A leucine on one of the target's helices, flanked by an aspartate and an alanine, offered a prominent nonpolar side chain at a site that also took in strands and acidic loops. The target was a RimI-like ribosomal protein S18 acetylase from Sphingobacterium, and the binder was a helical miniprotein of 65 residues.

Target sequence: MKKIVTVNKENAGLVYGLFNLYRVFYGKEPDLALARKYIDERVRQADSIIFVALEDGVPIGFTQLYPSFSSARLVKNWIINDLYVLEDSRSQGVGTLLLERAFHEAAKRGATAVLISTQQTNRTARRLYQYLGFREKEQASEFVDYWLELDTDGRRDG

Starting binder sequence: MSPELKKLLEGLNSPLSPREQFRKFLRDGAKVLNQAPATEEFFKEYAEIFKKAKKKYKEDLKARQ

A model of the two together, with the target as the first chain:
Amino acid sequence: MKKIVTVNKENAGLVYGLFNLYRVFYGKEPDLALARKYIDERVRQADSIIFVALEDGVPIGFTQLYPSFSSARLVKNWIINDLYVLEDSRSQGVGTLLLERAFHEAAKRGATAVLISTQQTNRTARRLYQYLGFREKEQASEFVDYWLELDTDGRRDG
Amino acid sequence: MSPELKKLLEGLNSPLSPREQFRKFLRDGAKVLNQAPATEEFFKEYAEIFKKAKKKYKEDLKARQ
Repeated sequence: MKKIVTVNKENAGLVYGLFNLYRVFYGKEPDLALARKYIDERVRQADSIIFVALEDGVPIGFTQLYPSFSSARLVKNWIINDLYVLEDSRSQGVGTLLLERAFHEAAKRGATAVLISTQQTNRTARRLYQYLGFREKEQASEFVDYWLELDTDGRRDG
Repeated sequence: MSPELKKLLEGLNSPLSPREQFRKFLRDGAKVLNQAPATEEFFKEYAEIFKKAKKKYKEDLKARQ
């Protein structure tokens, strides 16, 4: 039986391994200790929402939502920043269950939108998002994004 | 090594398939991490067992493709 649970301080152990695997999936070096510290800080600060999918008590997938504030719209929306399902559990609707839980939670918290990104080459994820009703953003933006690297003291990294 | 971590490690020698061993490890490991003190040494030992379980799982997955 599959079910979705919310991660908190008491059950964060459910997600450390999945988060570490997720980072490796995106080409990052595995570091379980650092993954734990990151997740524990998100839970302690309450600055993300994390759901884990369980199959017979086995953590098989997770999603993490970060806040996305809009001053113009006077609303707190949510970015679905992470979505990961174990390789041999894919194509069984787990991603959909996680996303639907995220939609319901975001709406319950007053959001009017959720945002998600994926690689252009990830056809499976893109088809899922289109099926669920996501629309691709228009590229005609009034804004240009800039980025500046910082060191640990907040100085510009040149 | 704590008795809980020893038990997790021994689970990797069970007659279960590498897939089933990894799934069981994820479930049992989560329970251990939820109840255990978060000392650096404990979590470092857990991470080494995780690496072993993951390696077996990935090798088995690759062999089936």

All structures were modelled and all effects came from comparing predicted interfaces, with nothing measured experimentally. That leucine, the target's Leu32, faced the binder's third helix, while the second helix reached from the target's Asn11 to its Asp88. Each round made substitutions in the best binder so far, called the parent sequence.

Round 1 tested F43Q+L61I. In the binder's third helix, Phe43 had rested against the target's Tyr16, Leu32, Ala33 and Arg36, and Leu61 against its Glu87. The pair was predicted to destabilize the complex and was dropped. Gln43 kept only Ala33 and Arg36, and Ile61 made no lasting contact. A polar amide probably covered this largely nonpolar patch poorly, though either substitution could have contributed.

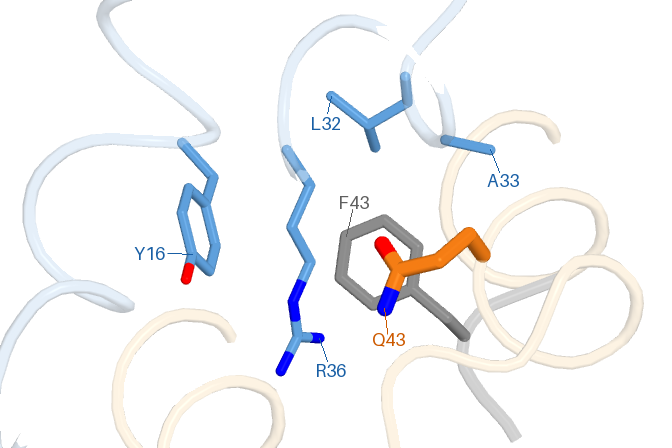
F43Q beside the target's Tyr16, Leu32, Ala33 and Arg36, with the old side chain gray, the new one orange and target residues blue. The close-ups each come from a single predicted structure, whose polar contacts are dashed; the text goes by what most predictions agree on, which may be fewer bonds.

Round 2 introduced L33Q+Y46P, where the binder's Leu33 had touched the target's Tyr16 and its Tyr46 the target's Leu32. The variant scored far below the parent sequence. It could not be placed reliably, so its contacts were unknown. Proline lacks the amide hydrogen a helix needs and may have distorted the third helix, while glutamine made a hydrophobic position polar.

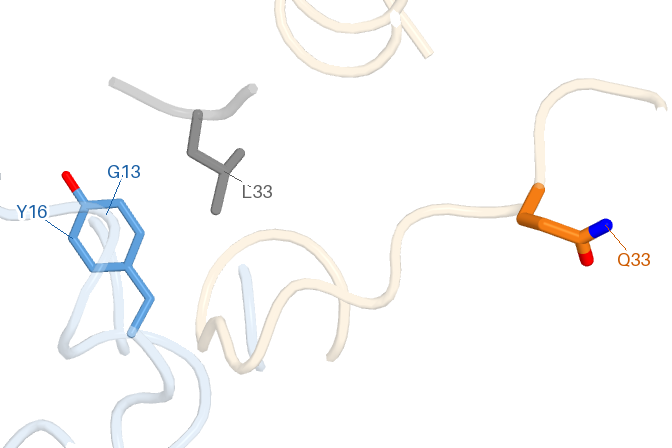
L33Q, overlaid on the parent's pose, near the target's Gly13 and Tyr16.

In round 3, L26W+F50L replaced the binder's Leu26, which lay against the target's Pro59 and Leu86, and Phe50, which covered its Gly17, Leu21 and Leu32. The design underperformed badly in silico, with no dependable binding geometry. Both positions stayed hydrophobic, suggesting that shape mattered: tryptophan may have been too bulky, or leucine too small.

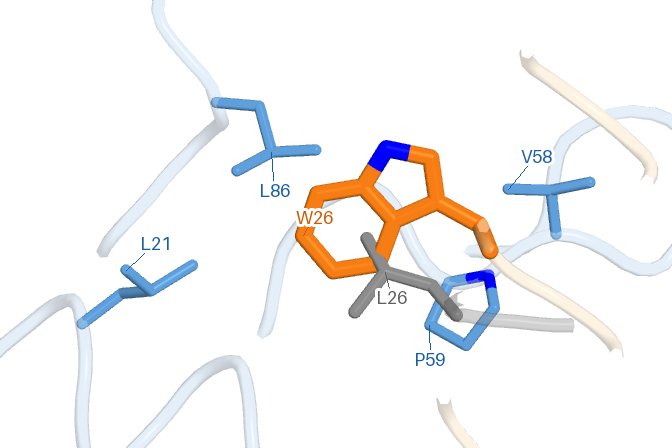
L26W with the target's Leu21, Val58, Pro59 and Leu86.

Round 4 made R19M+Y57S. Both original residues had engaged the target's Asp88, Arg19 through a salt bridge and Tyr57 through a hydrogen bond. The substitutions were predicted to destabilize the complex severely, and the binder's position became uncertain. Uncharged methionine and short serine plausibly left that carboxylate without partners.

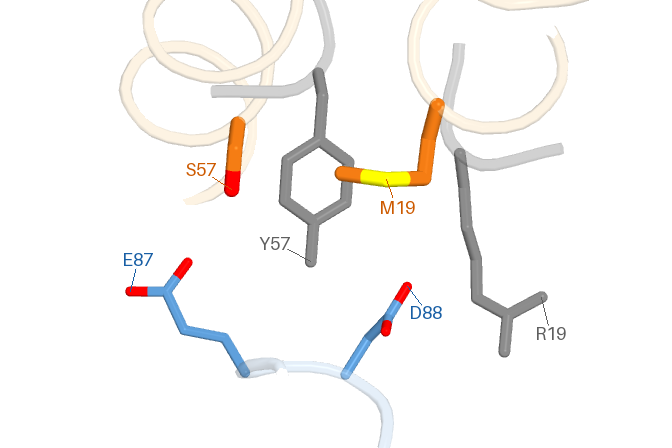
Y57S and R19M, superimposed on the parent's pose, by the target's Glu87 and Asp88.

Round 5 combined A30R+F43L+A47I+K58P. On the target, Ala30 had met Leu14, Phe43 the patch around Leu32, Ala47 Leu32 itself, and Lys58 had formed a salt bridge with Glu87. This set scored far below the parent sequence and gave no trustworthy arrangement. Crowding at the former alanines and a proline in the third helix were both possible causes.

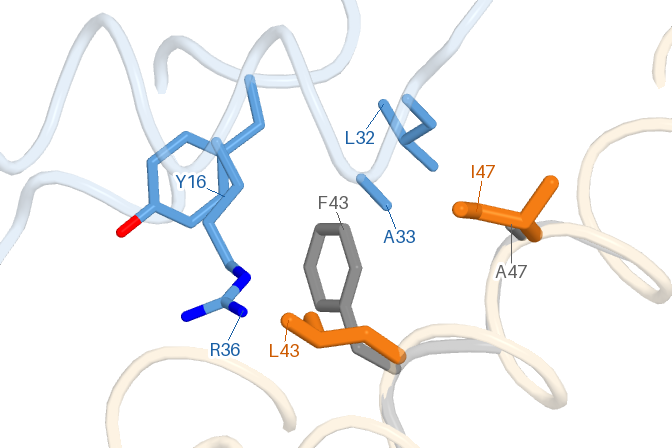
F43L and A47I, laid over the parent's pose, with the target's Tyr16, Leu32, Ala33 and Arg36.

Round 6 tried R27G+N34D+Y46K+F50L. Arg27 had lain along the target's Gly57 and Val58, and Asn34 had hydrogen-bonded to the backbone of its Ala12 and Gly13. Tyr46 and Phe50 had shared its Leu32. The variant underperformed heavily in silico and could not be positioned with confidence. Losing both rings probably thinned the hydrophobic face, and glycine may have loosened the second helix.

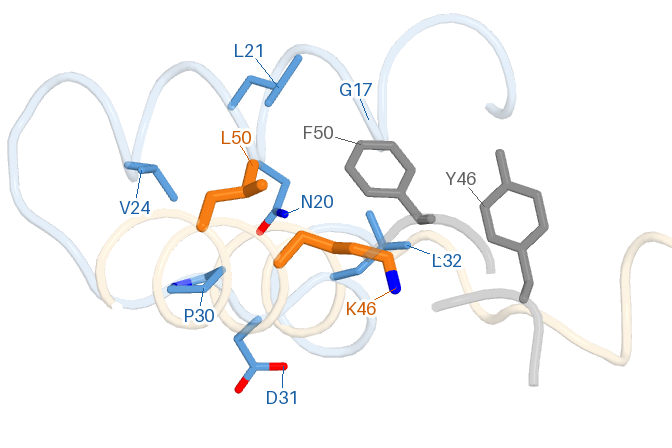
F50L and Y46K, overlaid on the parent's pose, near the target's Gly17, Asn20, Leu21 and Leu32.

Round 7 paired Q21L+K54M. The binder's Gln21 had made no persistent contact, while its Lys54 had leaned on the target's Leu21. The variant scored above the parent sequence and took its place. Met54 kept that contact, the binder's new leucine stayed off the target, and the salt bridge from Lys58 to the target's Glu87 disappeared. Methionine likely suited a hydrophobic neighbor better than charged lysine had, although Q21L could have helped by favoring the helix.

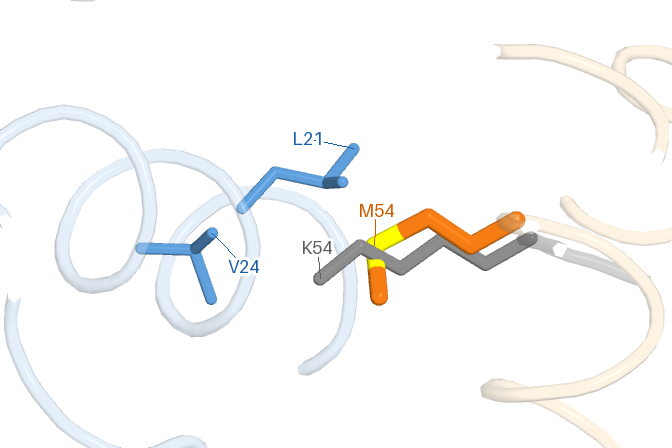
K54M next to the target's Leu21 and Val24.

Round 8 applied L33F+F43R. The binder's Leu33 had been touching the target's Gly13 and Tyr16, and Phe43 its Tyr16, Leu32, Ala33 and Arg36. A large destabilization of the complex was predicted, with no reliable placement. The new arginine may have been repelled by the target's Arg36, or the ring at position 33 may have lacked room.

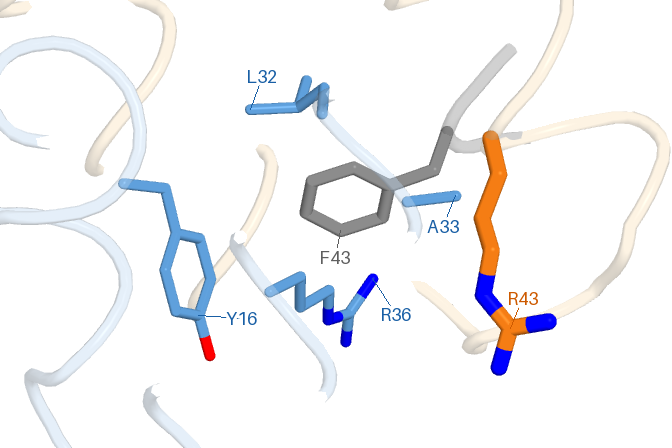
F43R among the target's Tyr16, Leu32, Ala33 and Arg36.

In round 9 the substitutions were R23Y+L26K+E40D+L61F. Arg23 had formed a salt bridge with the target's Glu55 and a hydrogen bond with its Ser89. Leu26 had contacted the target's Pro59 and Leu86, Leu61 its Glu87, and Glu40 nothing consistently. The design fell far below the parent sequence, and its binding mode was unresolved. Removing a charge pair while putting lysine against nonpolar residues offered a likely explanation.

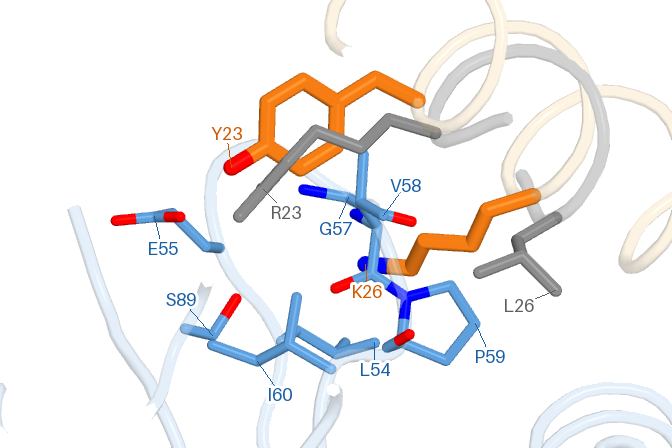
R23Y and L26K, superimposed on the parent's pose, by the target's Glu55, Val58, Pro59 and Ser89.

Round 10 brought F22H+R23E+A30Y+A38L. Phe22 had touched the target's Leu21, Arg23 its Glu55, and Ala30 its Leu14, while the backbone of Ala38, in a binder loop, had hydrogen-bonded to its Arg36. The combination strongly underperformed in silico, yielding no credible docking. Glutamate would have faced the like-charged Glu55, and tyrosine may not have fitted where alanine sat.

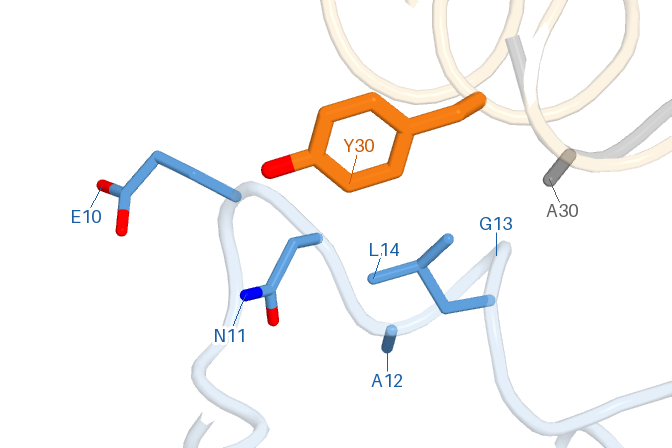
A30Y, laid over the parent's pose, near the target's Asn11, Gly13 and Leu14.

Round 11 tested A30L+P37D+E40R+F43W. Ala30 had sat against the target's Leu14, Pro37 had grazed its Arg36, Glu40 had had no regular partner, and Phe43 had covered the Leu32 patch. These were predicted to destabilize the complex greatly, and the pose was uncertain. Added bulk at positions 30 and 43 may have held the helices away from the target.

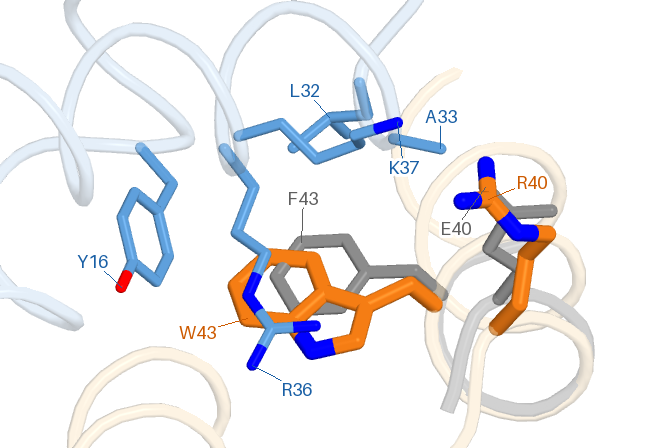
F43W and E40R, overlaid on the parent's pose, with the target's Tyr16, Leu32, Ala33, Arg36 and Lys37.

Round 12 made R27M+L33T+A47D+F50M. On the target, Arg27 had contacted Gly57 and Val58, Leu33 had met Gly13 and Tyr16, Ala47 had touched Leu32, and Phe50 had spanned Gly17, Leu21 and Leu32. The variant scored far below the parent sequence. No dependable structure emerged to single out a cause, though trimming both Leu33 and Phe50 probably cost hydrophobic coverage.

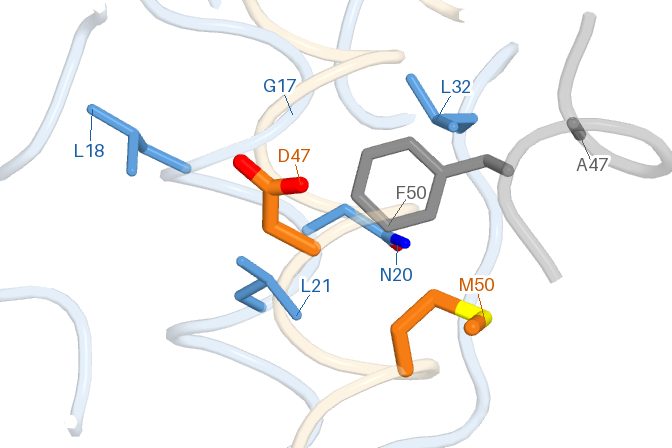
F50M and A47D, superimposed on the parent's pose, near the target's Gly17, Asn20, Leu21 and Leu32.

Round 13 introduced F50I+L61M, replacing the ring over the target's Gly17, Leu21 and Leu32 and the leucine beside its Glu87. The pair underperformed by a wide margin in silico. Ile50 only brushed the target's Leu21, and Met61 shifted to its Asp88. The binder's Phe43 also lost the target's Tyr16, and Ala47 lost Leu32. A short, branched side chain apparently could not stand in for the flat ring, which may have seated the whole helix.

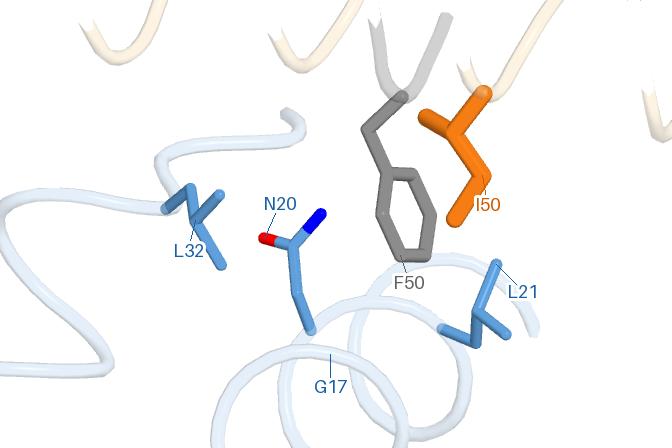
F50I with the target's Gly17, Asn20, Leu21 and Leu32.

Round 14 combined L26D+P37V+F43W+F50W. Leu26 had lain against the target's Pro59 and Leu86, Pro37 had skimmed its Arg36, and the phenylalanines had flanked its Leu32. The set was predicted to destabilize the complex sharply and left the binder without a settled position. A carboxylate on nonpolar surface was probably costly, and the tryptophans may have been oversized.

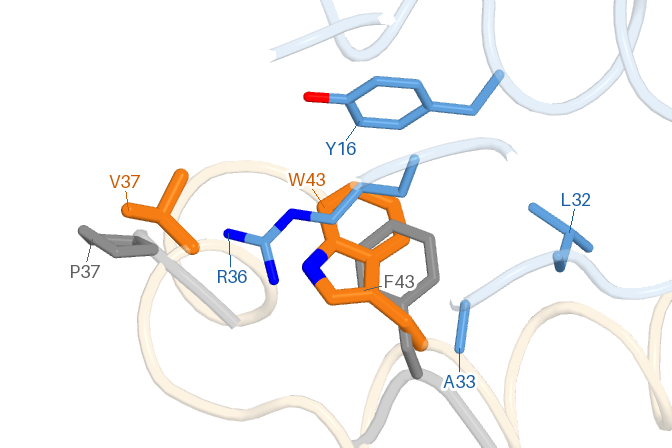
F43W and P37V, laid over the parent's pose, by the target's Tyr16, Leu32, Ala33 and Arg36.

Round 15 tried A38L+Y57R. Ala38 had offered a backbone hydrogen bond to the target's Arg36, and Tyr57 had hydrogen-bonded to its Asp88. The variant outperformed the parent sequence in silico and was carried forward. Leu38 kept the backbone bond and added side-chain contact with Arg36, while Arg57 traded Asp88 for a salt bridge with the target's Glu87. Either could explain the gain. A38L had also appeared in round 10, where its companions presumably did the damage.

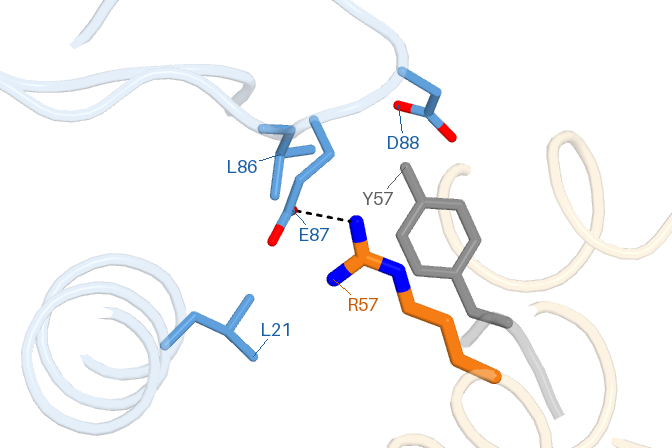
Y57R near the target's Leu21, Leu86, Glu87 and Asp88.

In round 16, R19V+L38S replaced the binder's Arg19, then resting against the target's Asp88, and Leu38, which lay along its Arg36. The design scored far below the parent sequence, with no convincing placement. Valine removed a positive charge beside an acidic loop and favors helices poorly, while serine probably gave up leucine's nonpolar contact.

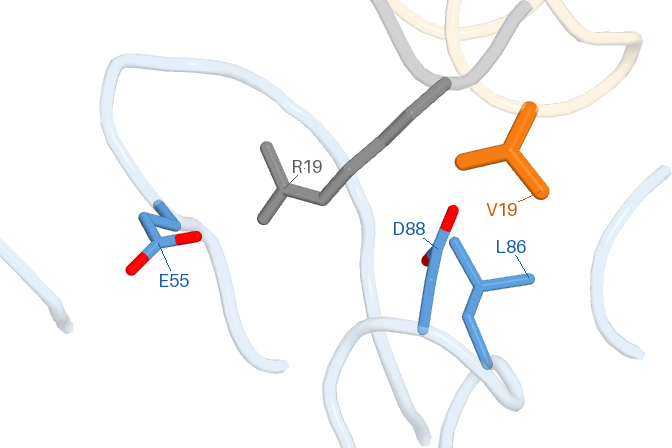
R19V, overlaid on the parent's pose, with the target's Glu55, Leu86 and Asp88.

Round 17 paired L33N+F43I, at binder residues that had both touched the target's Tyr16, with Phe43 also reaching Leu32, Ala33 and Arg36. They were predicted to destabilize the complex markedly, and the geometry was unreliable. Polar asparagine and branched isoleucine may have fitted this surface poorly.

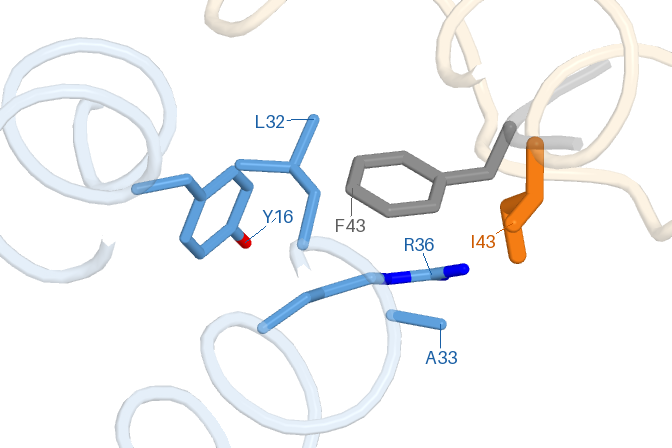
F43I, superimposed on the parent's pose, among the target's Tyr16, Leu32, Ala33 and Arg36.

Round 18 tested S2P+Q35S+F43M+A47D. Ser2 and Gln35 had had no stable target contacts, Phe43 had covered the target's Tyr16, Leu32, Ala33 and Arg36, and Ala47 had touched its Leu32. The set was predicted to stabilize the complex and became the parent sequence. Pro2 and Ser35 stayed off the target, and Met43 retained Leu32 and Ala33. Asp47 hydrogen-bonded to the target's Asn20 and the backbone of Leu32, despite lying near the like-charged Asp31.

The binder's Phe50 moved from the target's Leu32 toward Asn20 and Pro30, its Leu33 exchanged Gly13 for Leu32, and its Leu26 lost Pro59. The new hydrogen bonds and flexible methionine may have let the helices reseat, but no substitution was isolated. A47D had not rescued round 12, so any benefit probably depended on its neighbors.

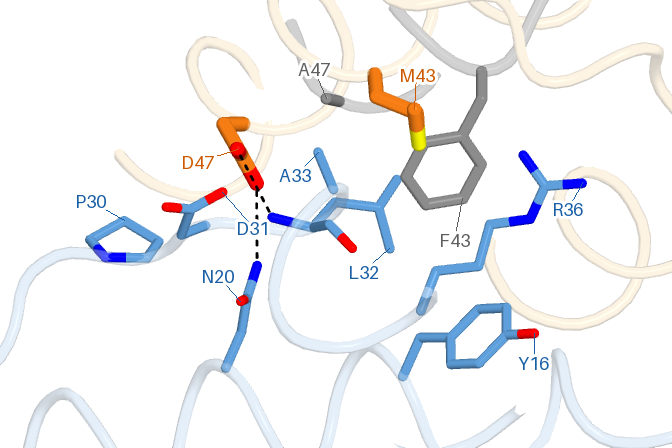
F43M and A47D with the target's Tyr16, Asn20, Pro30, Asp31, Leu32, Ala33 and Arg36.

This design, carrying S2P+Q21L+Q35S+A38L+F43M+A47D+K54M+Y57R, was the best overall. It scored far above the starting binder and had a confidently predicted interface, although Arg57 no longer showed its salt bridge.

Final binder sequence: MPPELKKLLEGLNSPLSPRELFRKFLRDGAKVLNSAPLTEEFMKEYDEIFKKAMKKRKEDLKARQ

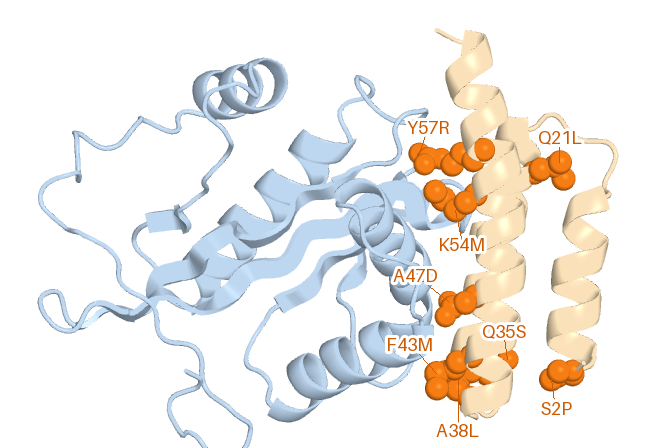
The final complex, with the target pale blue, the binder pale orange and side chains that differ from the start as orange spheres.

The predictions favored a hydrophobic face fitted to the target's Tyr16, Gly17, Leu21 and Leu32. In the binder, this meant phenylalanine at positions 22 and 50, leucine at 26 and 33, tyrosine at 46, methionine or phenylalanine at 43, methionine at 54, and a small alanine at 30 against the target's Leu14. Around that face they favored Arg19 and Arg23 opposite the target's Asp88 and Glu55, Asn34 at the backbone of its Gly13, Leu38 along its Arg36, and Asp47 bonding to its Asn20 and Leu32 backbone.

They disfavored variants that replaced Phe50 or Leu33, enlarged Ala30, put bulk or charge at position 26, removed Arg19 or Arg23, or placed proline within the third helix. Because every round changed several residues together, these preferences were inferences from combinations.